# Nanobody variants against a Streptomyces DUF1398 protein

An aspartate on a helix marked the binding site of the DUF1398 domain-containing protein from Streptomyces, placing a negative charge beside a largely aromatic surface. The nanobody variants below formed a ranked series, with every structure and outcome computed rather than measured in an experiment.

Target sequence: MRQAGVTRCRMAVPANAFLYLTEHGDVVVQGEPLVTGFALAPQFDEAALIAALRADQAGETTFPEFVRGCWDAGIVWYDVDTAARTCTYYGAGGDSYTENYPTVTLP

Starting nanobody: QLQLVESGGGLVQAGGSLRLSCTASGSTKNMGWFRQGPGKEREFVAYISSIIGSIYYADSVKGRFTISRDNAKNTLYLQMNSLKSEDTAVYYCAASVRHLLFLLDVWGKGTRVTVSS

Here is the predicted structure of the unmutated complex.
């Protein structure tokens, strides 16, 4: 991740847009928006978020299903920090949940 | 459980080309190539994500190596052109089934590439 020049990435959940913070400036990659028009985020629900993360860990969700799961759990954006090896999920009201990238045993 | 099998390694003269393949036992989201040269730490080579179609290369291989994938065959490729002696390494395929960007948590056993001068 760092070796590719990307330090952080923010995913804007309802917009389905990635913002990459790179050594050469910020880059936006726009997907198909999850929500068009005006919408209020659901209340932050950590248990629902954890369930969505576990389903994704098991390979059970497509990306649109994963993004929908995050939104339904009240997540408005999440940040990947390549140096800290963390992903932090934020609700609209200031709540958050942080997961650490797993340690991987190499051959 | 996801399994990755690399192939295509071998001995090649400097300036030559090789194409590495990595076949996954199931559908993947992120995939990439790493390498470990003699006495060196494992280093990043190339990365491709199905989530957003992003492709990244290490500076040392830009313009010479091309990463691609064939989703119908669950296969990742690394086309290596203009090979140099410093490209000699064991090349590892890595992947994840998860939609966590940049996560690579499953690794193959590697395929050896030797570039002779």
């Amino acid at each position: 991740m760092r070796q590719a020049g990307v330090t952080r990435c923010r995913m804007a959940v309802p917009a389905n847009a990635f913002l990459y913070l790179t050594e050469h400036g910020d880059v936006v990659v726009q997907g198909e928006p999850l929500v068009t028009g005006f919408a209020l985020a659901p209340q932050f629900d950590e248990a629902a978020l954890i369930a969505a993360l576990r389903a994704d860990q098991a390979g059970e969700t497509t990306f649109p299903e994963f993004v929908r799961g995050c939104w339904d759990a009240g997540i408005v954006w999440y940040d990947v920090d390549t140096a800290a090896r963390t992903c932090t999920y934020y609700g609209a009201g200031g709540d958050s949940y942080t997961e650490n990238y797993p340690t991987v045993t190499l051959p | 459980q996801l399994q990755l099998v690399e192939s295509g390694g071998g001995l090649v003269q400097a300036g030559g080309s090789l194409r590495l393949s990595c076949t996954a036992s199931g559908s993947t989201k992120n995939m990439g190539w790493f390498r470990q040269g003699p006495g060196k730490e494992r280093e990043f080579v190339a990365y491709i994500s199905s989530i957003i179609g992003s492709i990244y290369y290490a500076d040392s291989v830009k313009g010479r190596f091309t990463i691609s994938r064939d989703n119908a065959k669950n296969t990742l490729y690394l086309q290596m052109n203009s090979l140099k002696s410093e490209d000699t390494a064991v090349y590892y395929c890595a992947a994840s089934v998860r939609h966590l960007l940049f996560l690579l948590d499953v690794w193959g056993k590697g395929t050896r590439v030797t570039v002779s001068s």

Numbering ran sequentially along each chain, not by an antibody scheme. In the starting model, the binder's CDR3 loop met that aspartate, Asp56, and stretched across the target's strands, while CDR2 lay against target Phe18 and Tyr20. Each round changed the binder and was compared with the baseline, the best design up to that point.

## Round 1: R98I

R98I, in CDR3, came out behind in the prediction and was dropped. Binder Arg98 had rested against target Asp56 and Gln57 and formed salt bridges with Asp56 and Glu99. The variant could not be placed reliably, plausibly because isoleucine offered these acidic residues neither a positive charge nor a side-chain hydrogen bond.

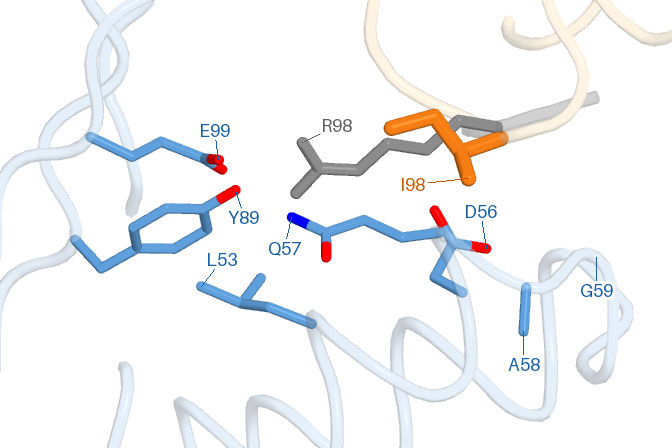
R98I laid onto the earlier pose, with the old side chain gray, the new one orange and target residues, including Asp56 and Glu99, blue. These views use one predicted model apiece and draw its polar contacts as dashes; a bond that most other predictions lack is treated as absent in the text.

## Round 2: S54L/L103V

S54L/L103V ranked better and became the baseline. In CDR2, Ser54 had only grazed target Tyr20, whereas leucine settled against the ring. In CDR3, the shorter Val103 kept target Tyr101 but released Pro102.

Nearby, binder Leu100 traded target Tyr101 for Phe66 and Tyr78, binder His99 exchanged a hydrogen bond to target Asp56 for one to the Thr61 backbone, and binder Ile52 left target Tyr20. Improved nonpolar packing may have helped, but neither change could be credited alone.

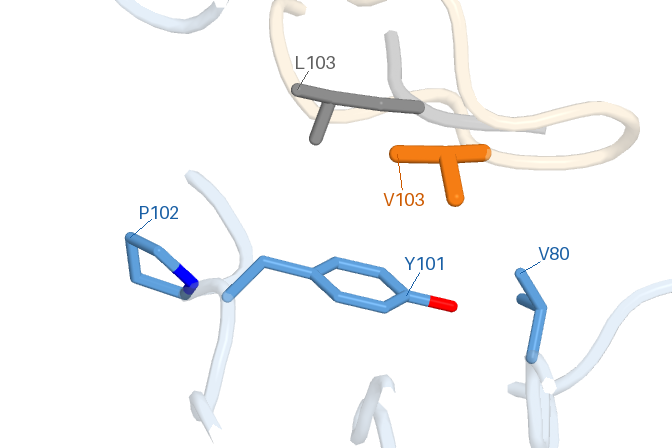
L103V beside target Val80, Tyr101 and Pro102.

## Round 3: K29L

K29L, in CDR1, was predicted to be severely damaging and was not kept. Binder Lys29 had made only glancing contact with target Thr61, yet the variant had no dependable binding arrangement. So faint a contact did not explain so large a loss.

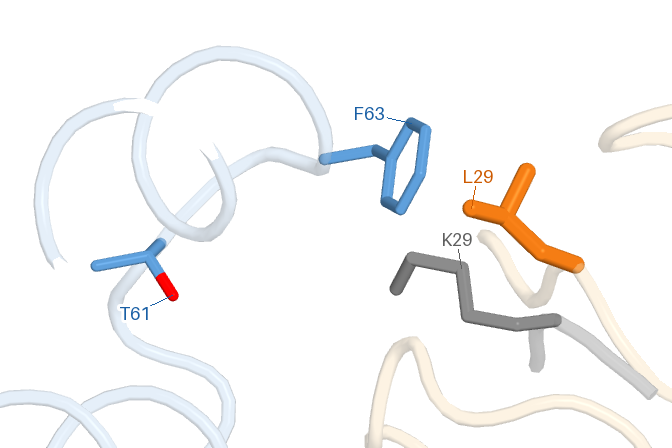
K29L near target Thr61 and Phe63.

## Round 4: R98N

With R98N the design ranked far worse, and the baseline stood. The salt bridges from binder Arg98 to target Asp56 and Glu99 gave way to an uncertain complex. Asparagine, though polar, was short and neutral. Together with the isoleucine result, this suggested a need for arginine's charge, its reach or both.

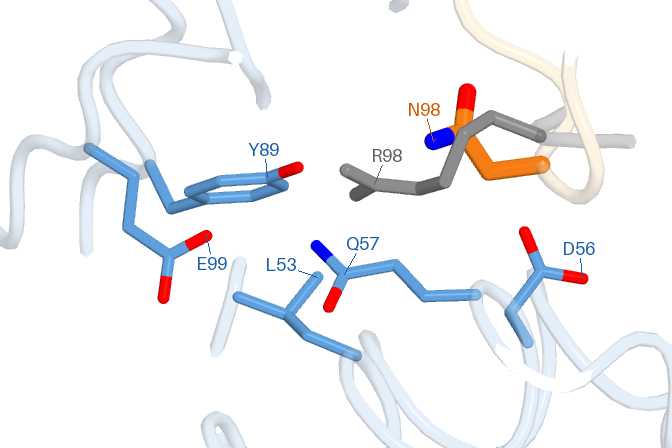
R98N with target Asp56, Gln57 and Glu99.

## Round 5: H99V

H99V, in CDR3, came out ahead in the prediction and was carried forward. Valine kept the hydrogen bond from the binder's backbone to target Asp56 and still lay against target Phe63 and Phe66. Histidine's bonds to the target backbone at Thr61, Thr62 and Phe63 disappeared, while binder Lys29 gained one to the Thr61 backbone. A compact side chain may have fitted well enough here to outweigh the lost bonds.

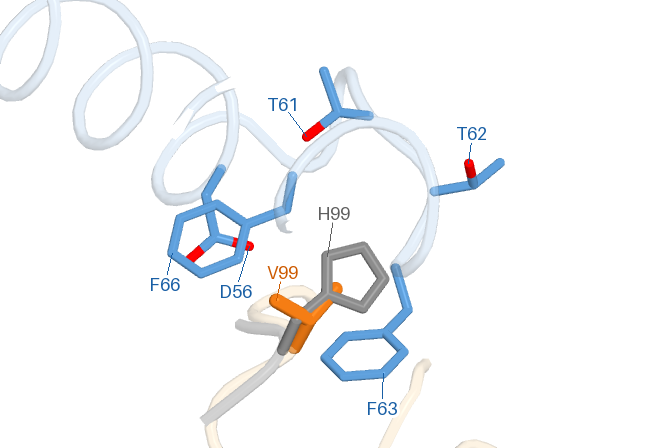
H99V among target Asp56, Thr61, Phe63 and Phe66.

## Round 6: Y47F/L101F

Y47F/L101F ranked worse and was set aside. On the binder strand leading into CDR2, Tyr47 had lacked a steady partner, whereas Phe47 reached target Met1. In CDR3, Phe101 kept leucine's contacts with target Cys9 and Phe18 and added Tyr20. However, binder Leu100 lost target Phe66 and Tyr78. The larger ring may have displaced its neighbour, although the paired changes left the cause open.

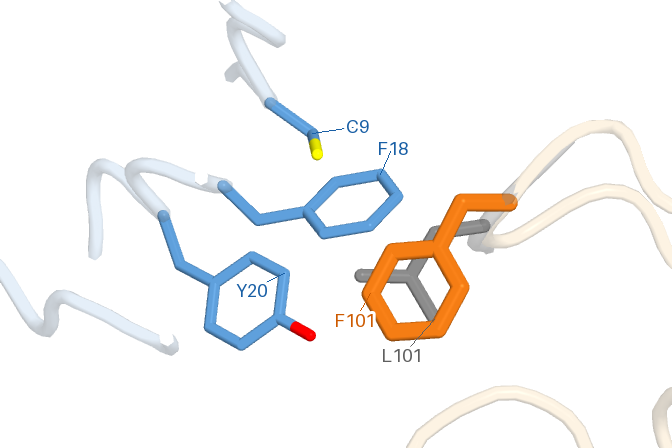
L101F beside target Cys9, Phe18 and Tyr20.

## Round 7: Y47W

The prediction put Y47W far behind, so tyrosine stayed. Binder Tyr47 had held no consistent contact with the target, but with tryptophan no credible complex emerged. The bulky indole might have disturbed nearby residues, though the contacts gave no explanation.

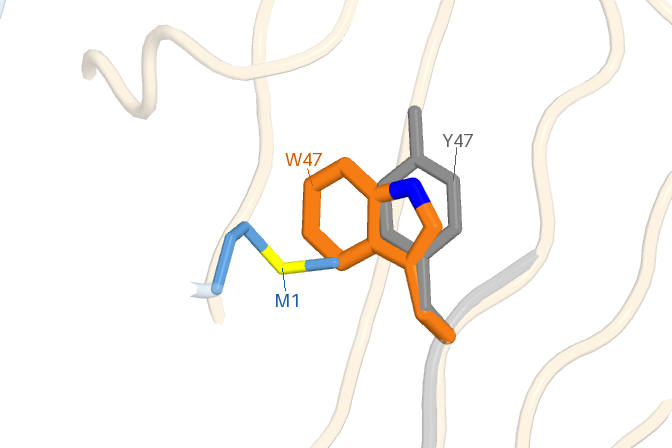
Y47W laid onto the earlier pose, near target Met1.

## Round 8: V103L

V103L, a return to the starting residue, ranked far worse and was discarded. Binder Val103 had leaned on target Tyr101, and the leucine variant could not be positioned with confidence. Leucine had been accommodated in the starting design, so its extra length perhaps became a liability only alongside binder Leu54 and Val99.

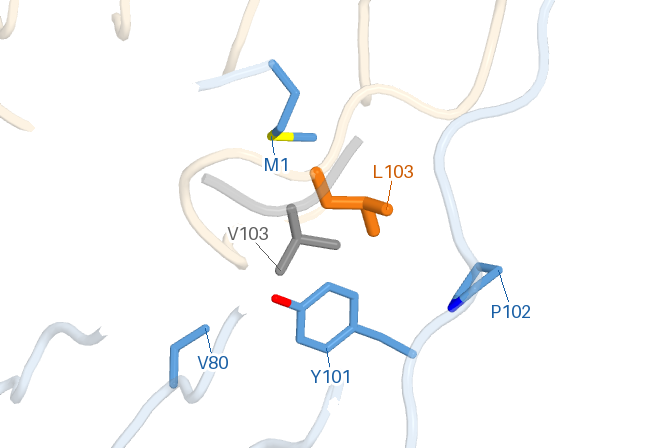
V103L with target Val80, Tyr101 and Pro102.

## Round 9: V99L

V99L was predicted to be highly damaging, and valine remained. Binder Val99 had sat against target Phe63 and Phe66 with its backbone bonded to Asp56, while leucine left the binding mode unresolved. Since both side chains were nonpolar, shape seemed the likelier cause: leucine branched farther from the backbone and may have crowded the rings.

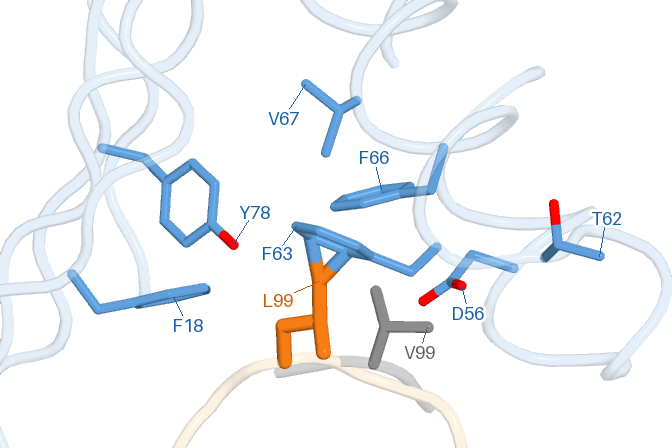
V99L among target Asp56, Phe63, Phe66 and Tyr78.

## Round 10: L54W/L100V

L54W/L100V came out behind in the prediction, and neither change was retained. Binder Leu54 had nestled against target Tyr20, but tryptophan merely brushed Tyr20 and Val29. Shortening binder Leu100 preserved contact with target Phe66 while giving up Tyr78 and Cys87. Binder Leu101 picked up target Tyr20, but packing had thinned at both changed positions, and either could have accounted for the result.

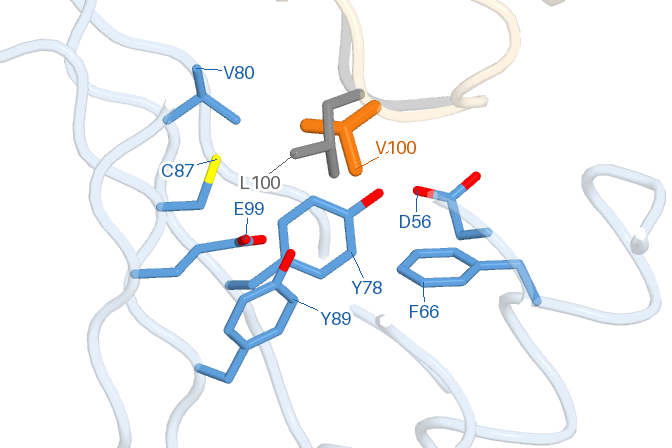
L100V with target Phe66, Tyr78 and Cys87.

## Round 11: Y56K

Y56K, just after CDR2, ranked far worse and left the baseline unchanged. Binder Tyr56 had covered target Ala4 and Val6, and with lysine the model found no trustworthy placement. Those small nonpolar loop residues probably suited a broad ring better than a flexible, charged chain.

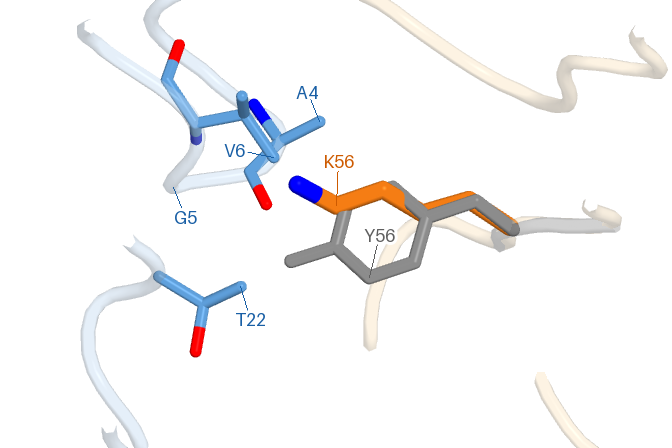
Y56K laid onto the earlier pose, beside target Ala4, Val6 and Thr22.

## Round 12: I52F

I52F, in CDR2, was predicted to be advantageous and entered the baseline. Phenylalanine kept isoleucine's contacts with target Phe18 and Val29 and extended to Gly31 and Phe63. Binder Phe102 also gained target Phe18. The ring appeared to fill available space between the target's strands and a helix, with aromatic partners on each side.

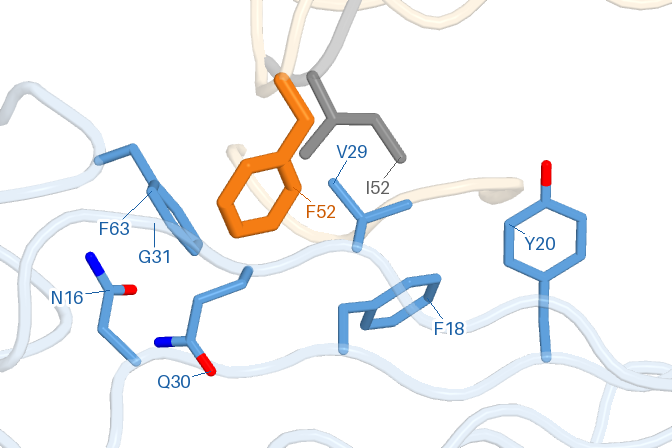
I52F among target Phe18, Val29, Gly31 and Phe63.

## Round 13: F102L/L104Y

The CDR3 pair F102L/L104Y fell far behind in the prediction and was dropped. Binder Phe102 had lain against target Val6, Phe18 and Tyr20, whereas binder Leu104 had no regular partner. The variant gave no reliable complex. Removal of a well-packed ring was a plausible cause, but it could not be separated from the added bulk at position 104.

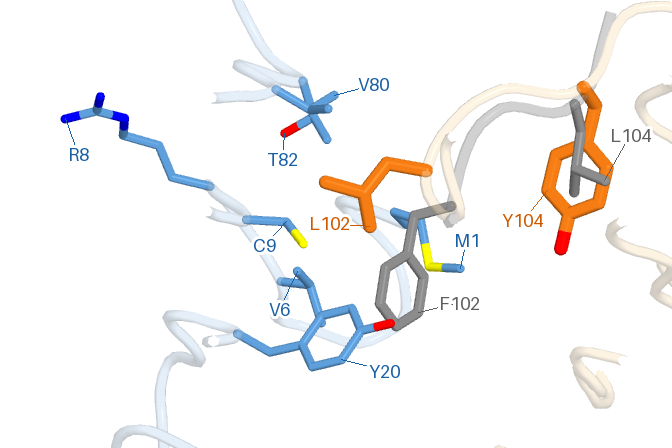
F102L/L104Y with target Met1, Val6, Tyr20 and Thr82.

## Round 14: Y47L/D105M

Y47L/D105M ranked far worse, and the baseline held. Binder Tyr47 had made no lasting contact, and binder Asp105, late in CDR3, had only skimmed target Pro102 and Val104. Even so, the variant's position on the target was uncertain. The contacts neither explained the loss nor assigned it to one change.

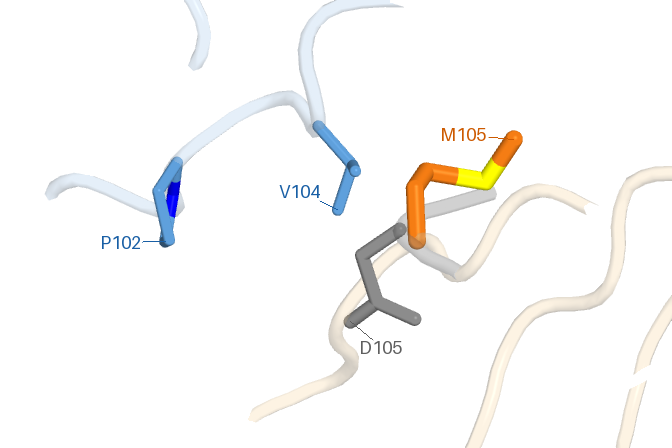
D105M laid onto the earlier pose, near target Pro102 and Val104.

## Round 15: V99N

V99N came out ahead in the prediction and was adopted. Asparagine preserved valine's backbone hydrogen bond to target Asp56 and its packing against Phe63 and Phe66. It added hydrogen bonds to target Asp56 and Thr61 and to the backbone of Thr61 and Phe63, while binder Phe52 gained target Asn16 and Gln30. A small amide, able to donate and accept hydrogen bonds, seemed to satisfy this polar rim without crowding the rings.

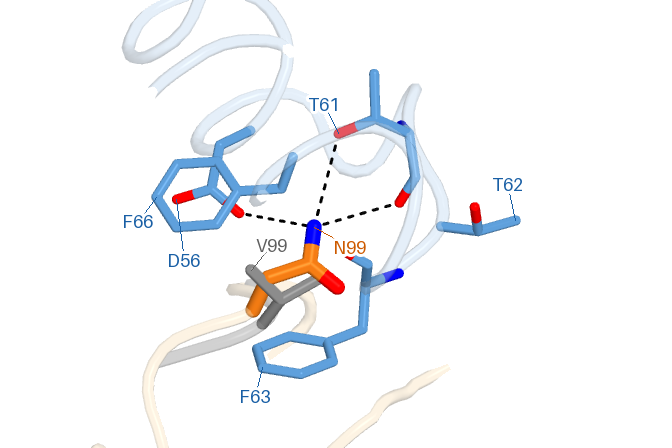
V99N among target Asp56, Thr61, Phe63 and Phe66.

## Round 16: L104K

L104K was predicted to be strongly damaging and was not carried forward. Binder Leu104 had been only marginally in contact with target Arg85, and the lysine variant had no convincing placement. Repulsion between positive charges or a disturbed CDR3 shape was possible, but the contacts established neither.

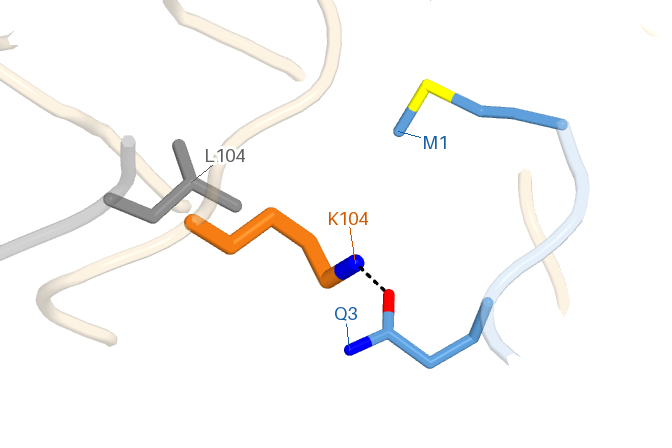
L104K near target Met1 and Gln3.

## Round 17: N99H

Restoring the starting histidine with N99H ranked far worse, so asparagine stayed. The hydrogen bonds from binder Asn99 to target Asp56, Thr61 and Phe63 gave way to an unresolved interface. Histidine had bonded to this same stretch in earlier designs, which suggested that the larger ring had become harder to accommodate, perhaps because binder Phe52 now also touched target Phe63.

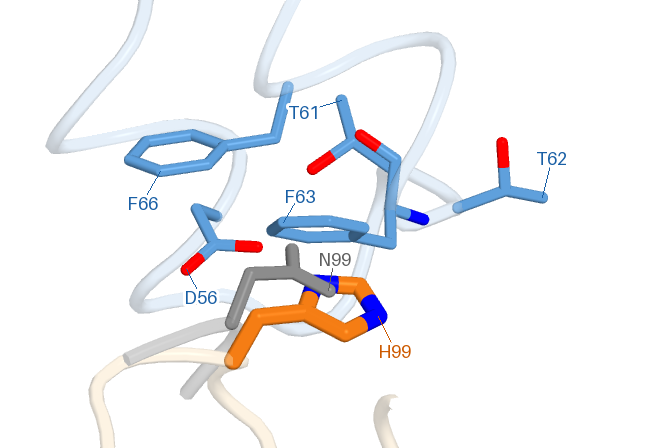
N99H with target Asp56, Thr61, Phe63 and Phe66.

## Round 18: Y56F/R98S

Y56F/R98S came out far behind in the prediction and was rejected. Binder Phe56 still covered target Ala4 and Val6. Binder Ser98 hydrogen-bonded to target Asp56 but lacked arginine's salt bridges to Asp56 and Glu99.

Elsewhere, binder Asn99 gained packing against target Asp56, while binder Phe52, Asp59 and Tyr92 lost target Asn16, His24 and Leu106, respectively. The other substitutions at position 98 made the missing arginine the likelier cause, though Y56F was not tested alone.

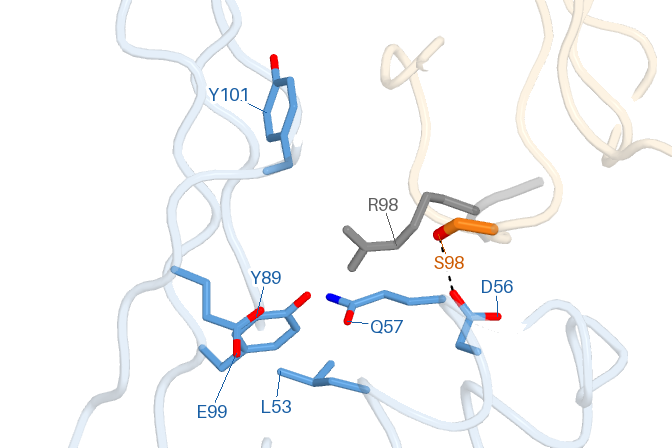
R98S beside target Asp56, Gln57 and Glu99.

## Round 19: F102A

F102A ranked worse, and phenylalanine was retained. The binder's ring had spanned target Val6, Phe18 and Tyr20, whereas alanine scarcely reached target Thr82. Binder Ile51 gained target Phe18 and binder Leu101 gained target Tyr20, which may have partly made up for the missing nonpolar surface.

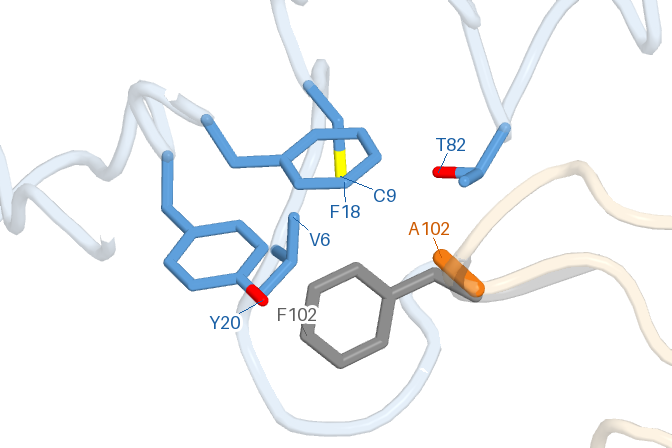
F102A with target Val6, Phe18, Tyr20 and Thr82.

## The resulting design

The best design was the baseline set in round 15, carrying I52F/S54L/H99N/L103V relative to the start. It ranked far better than the starting nanobody, and its interface was predicted with confidence.

Final sequence: QLQLVESGGGLVQAGGSLRLSCTASGSTKNMGWFRQGPGKEREFVAYISSIFGLIYYADSVKGRFTISRDNAKNTLYLQMNSLKSEDTAVYYCAASVRNLLFVLDVWGKGTRVTVSS

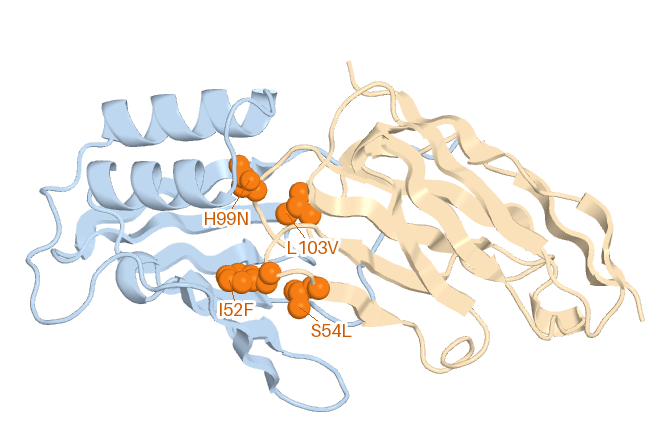
The whole final complex, with the target pale blue, the binder pale orange and the side chains that differ from the start as orange spheres.

## What the predictions favored

At the target's acidic patch, the predictions favored a long, positive side chain: binder Arg98 bridged target Asp56 and Glu99, and every variant without it ranked lower. At binder position 99 they preferred a compact residue, ideally asparagine, which combined hydrogen bonds with packing against target Phe63 and Phe66. Valine served there, but leucine and histidine fared worse.

Across the nonpolar surface, they favored binder rings at Phe52 and Phe102 around target Phe18, and at Tyr56 over target Ala4 and Val6. Moderate aliphatic residues completed the fit, with binder Val103 on target Tyr101 and, on evidence from paired changes only, binder Leu54, Leu100 and Leu101 on target Tyr20, Tyr78 and Phe18, respectively.

The predictions disfavored extra bulk at binder positions 99 and 103, loss of the ring at 102, and lysine at 56 or 104. They also favored leaving binder Lys29 and Tyr47 alone, since having little contact with the target did not make a residue safe to replace.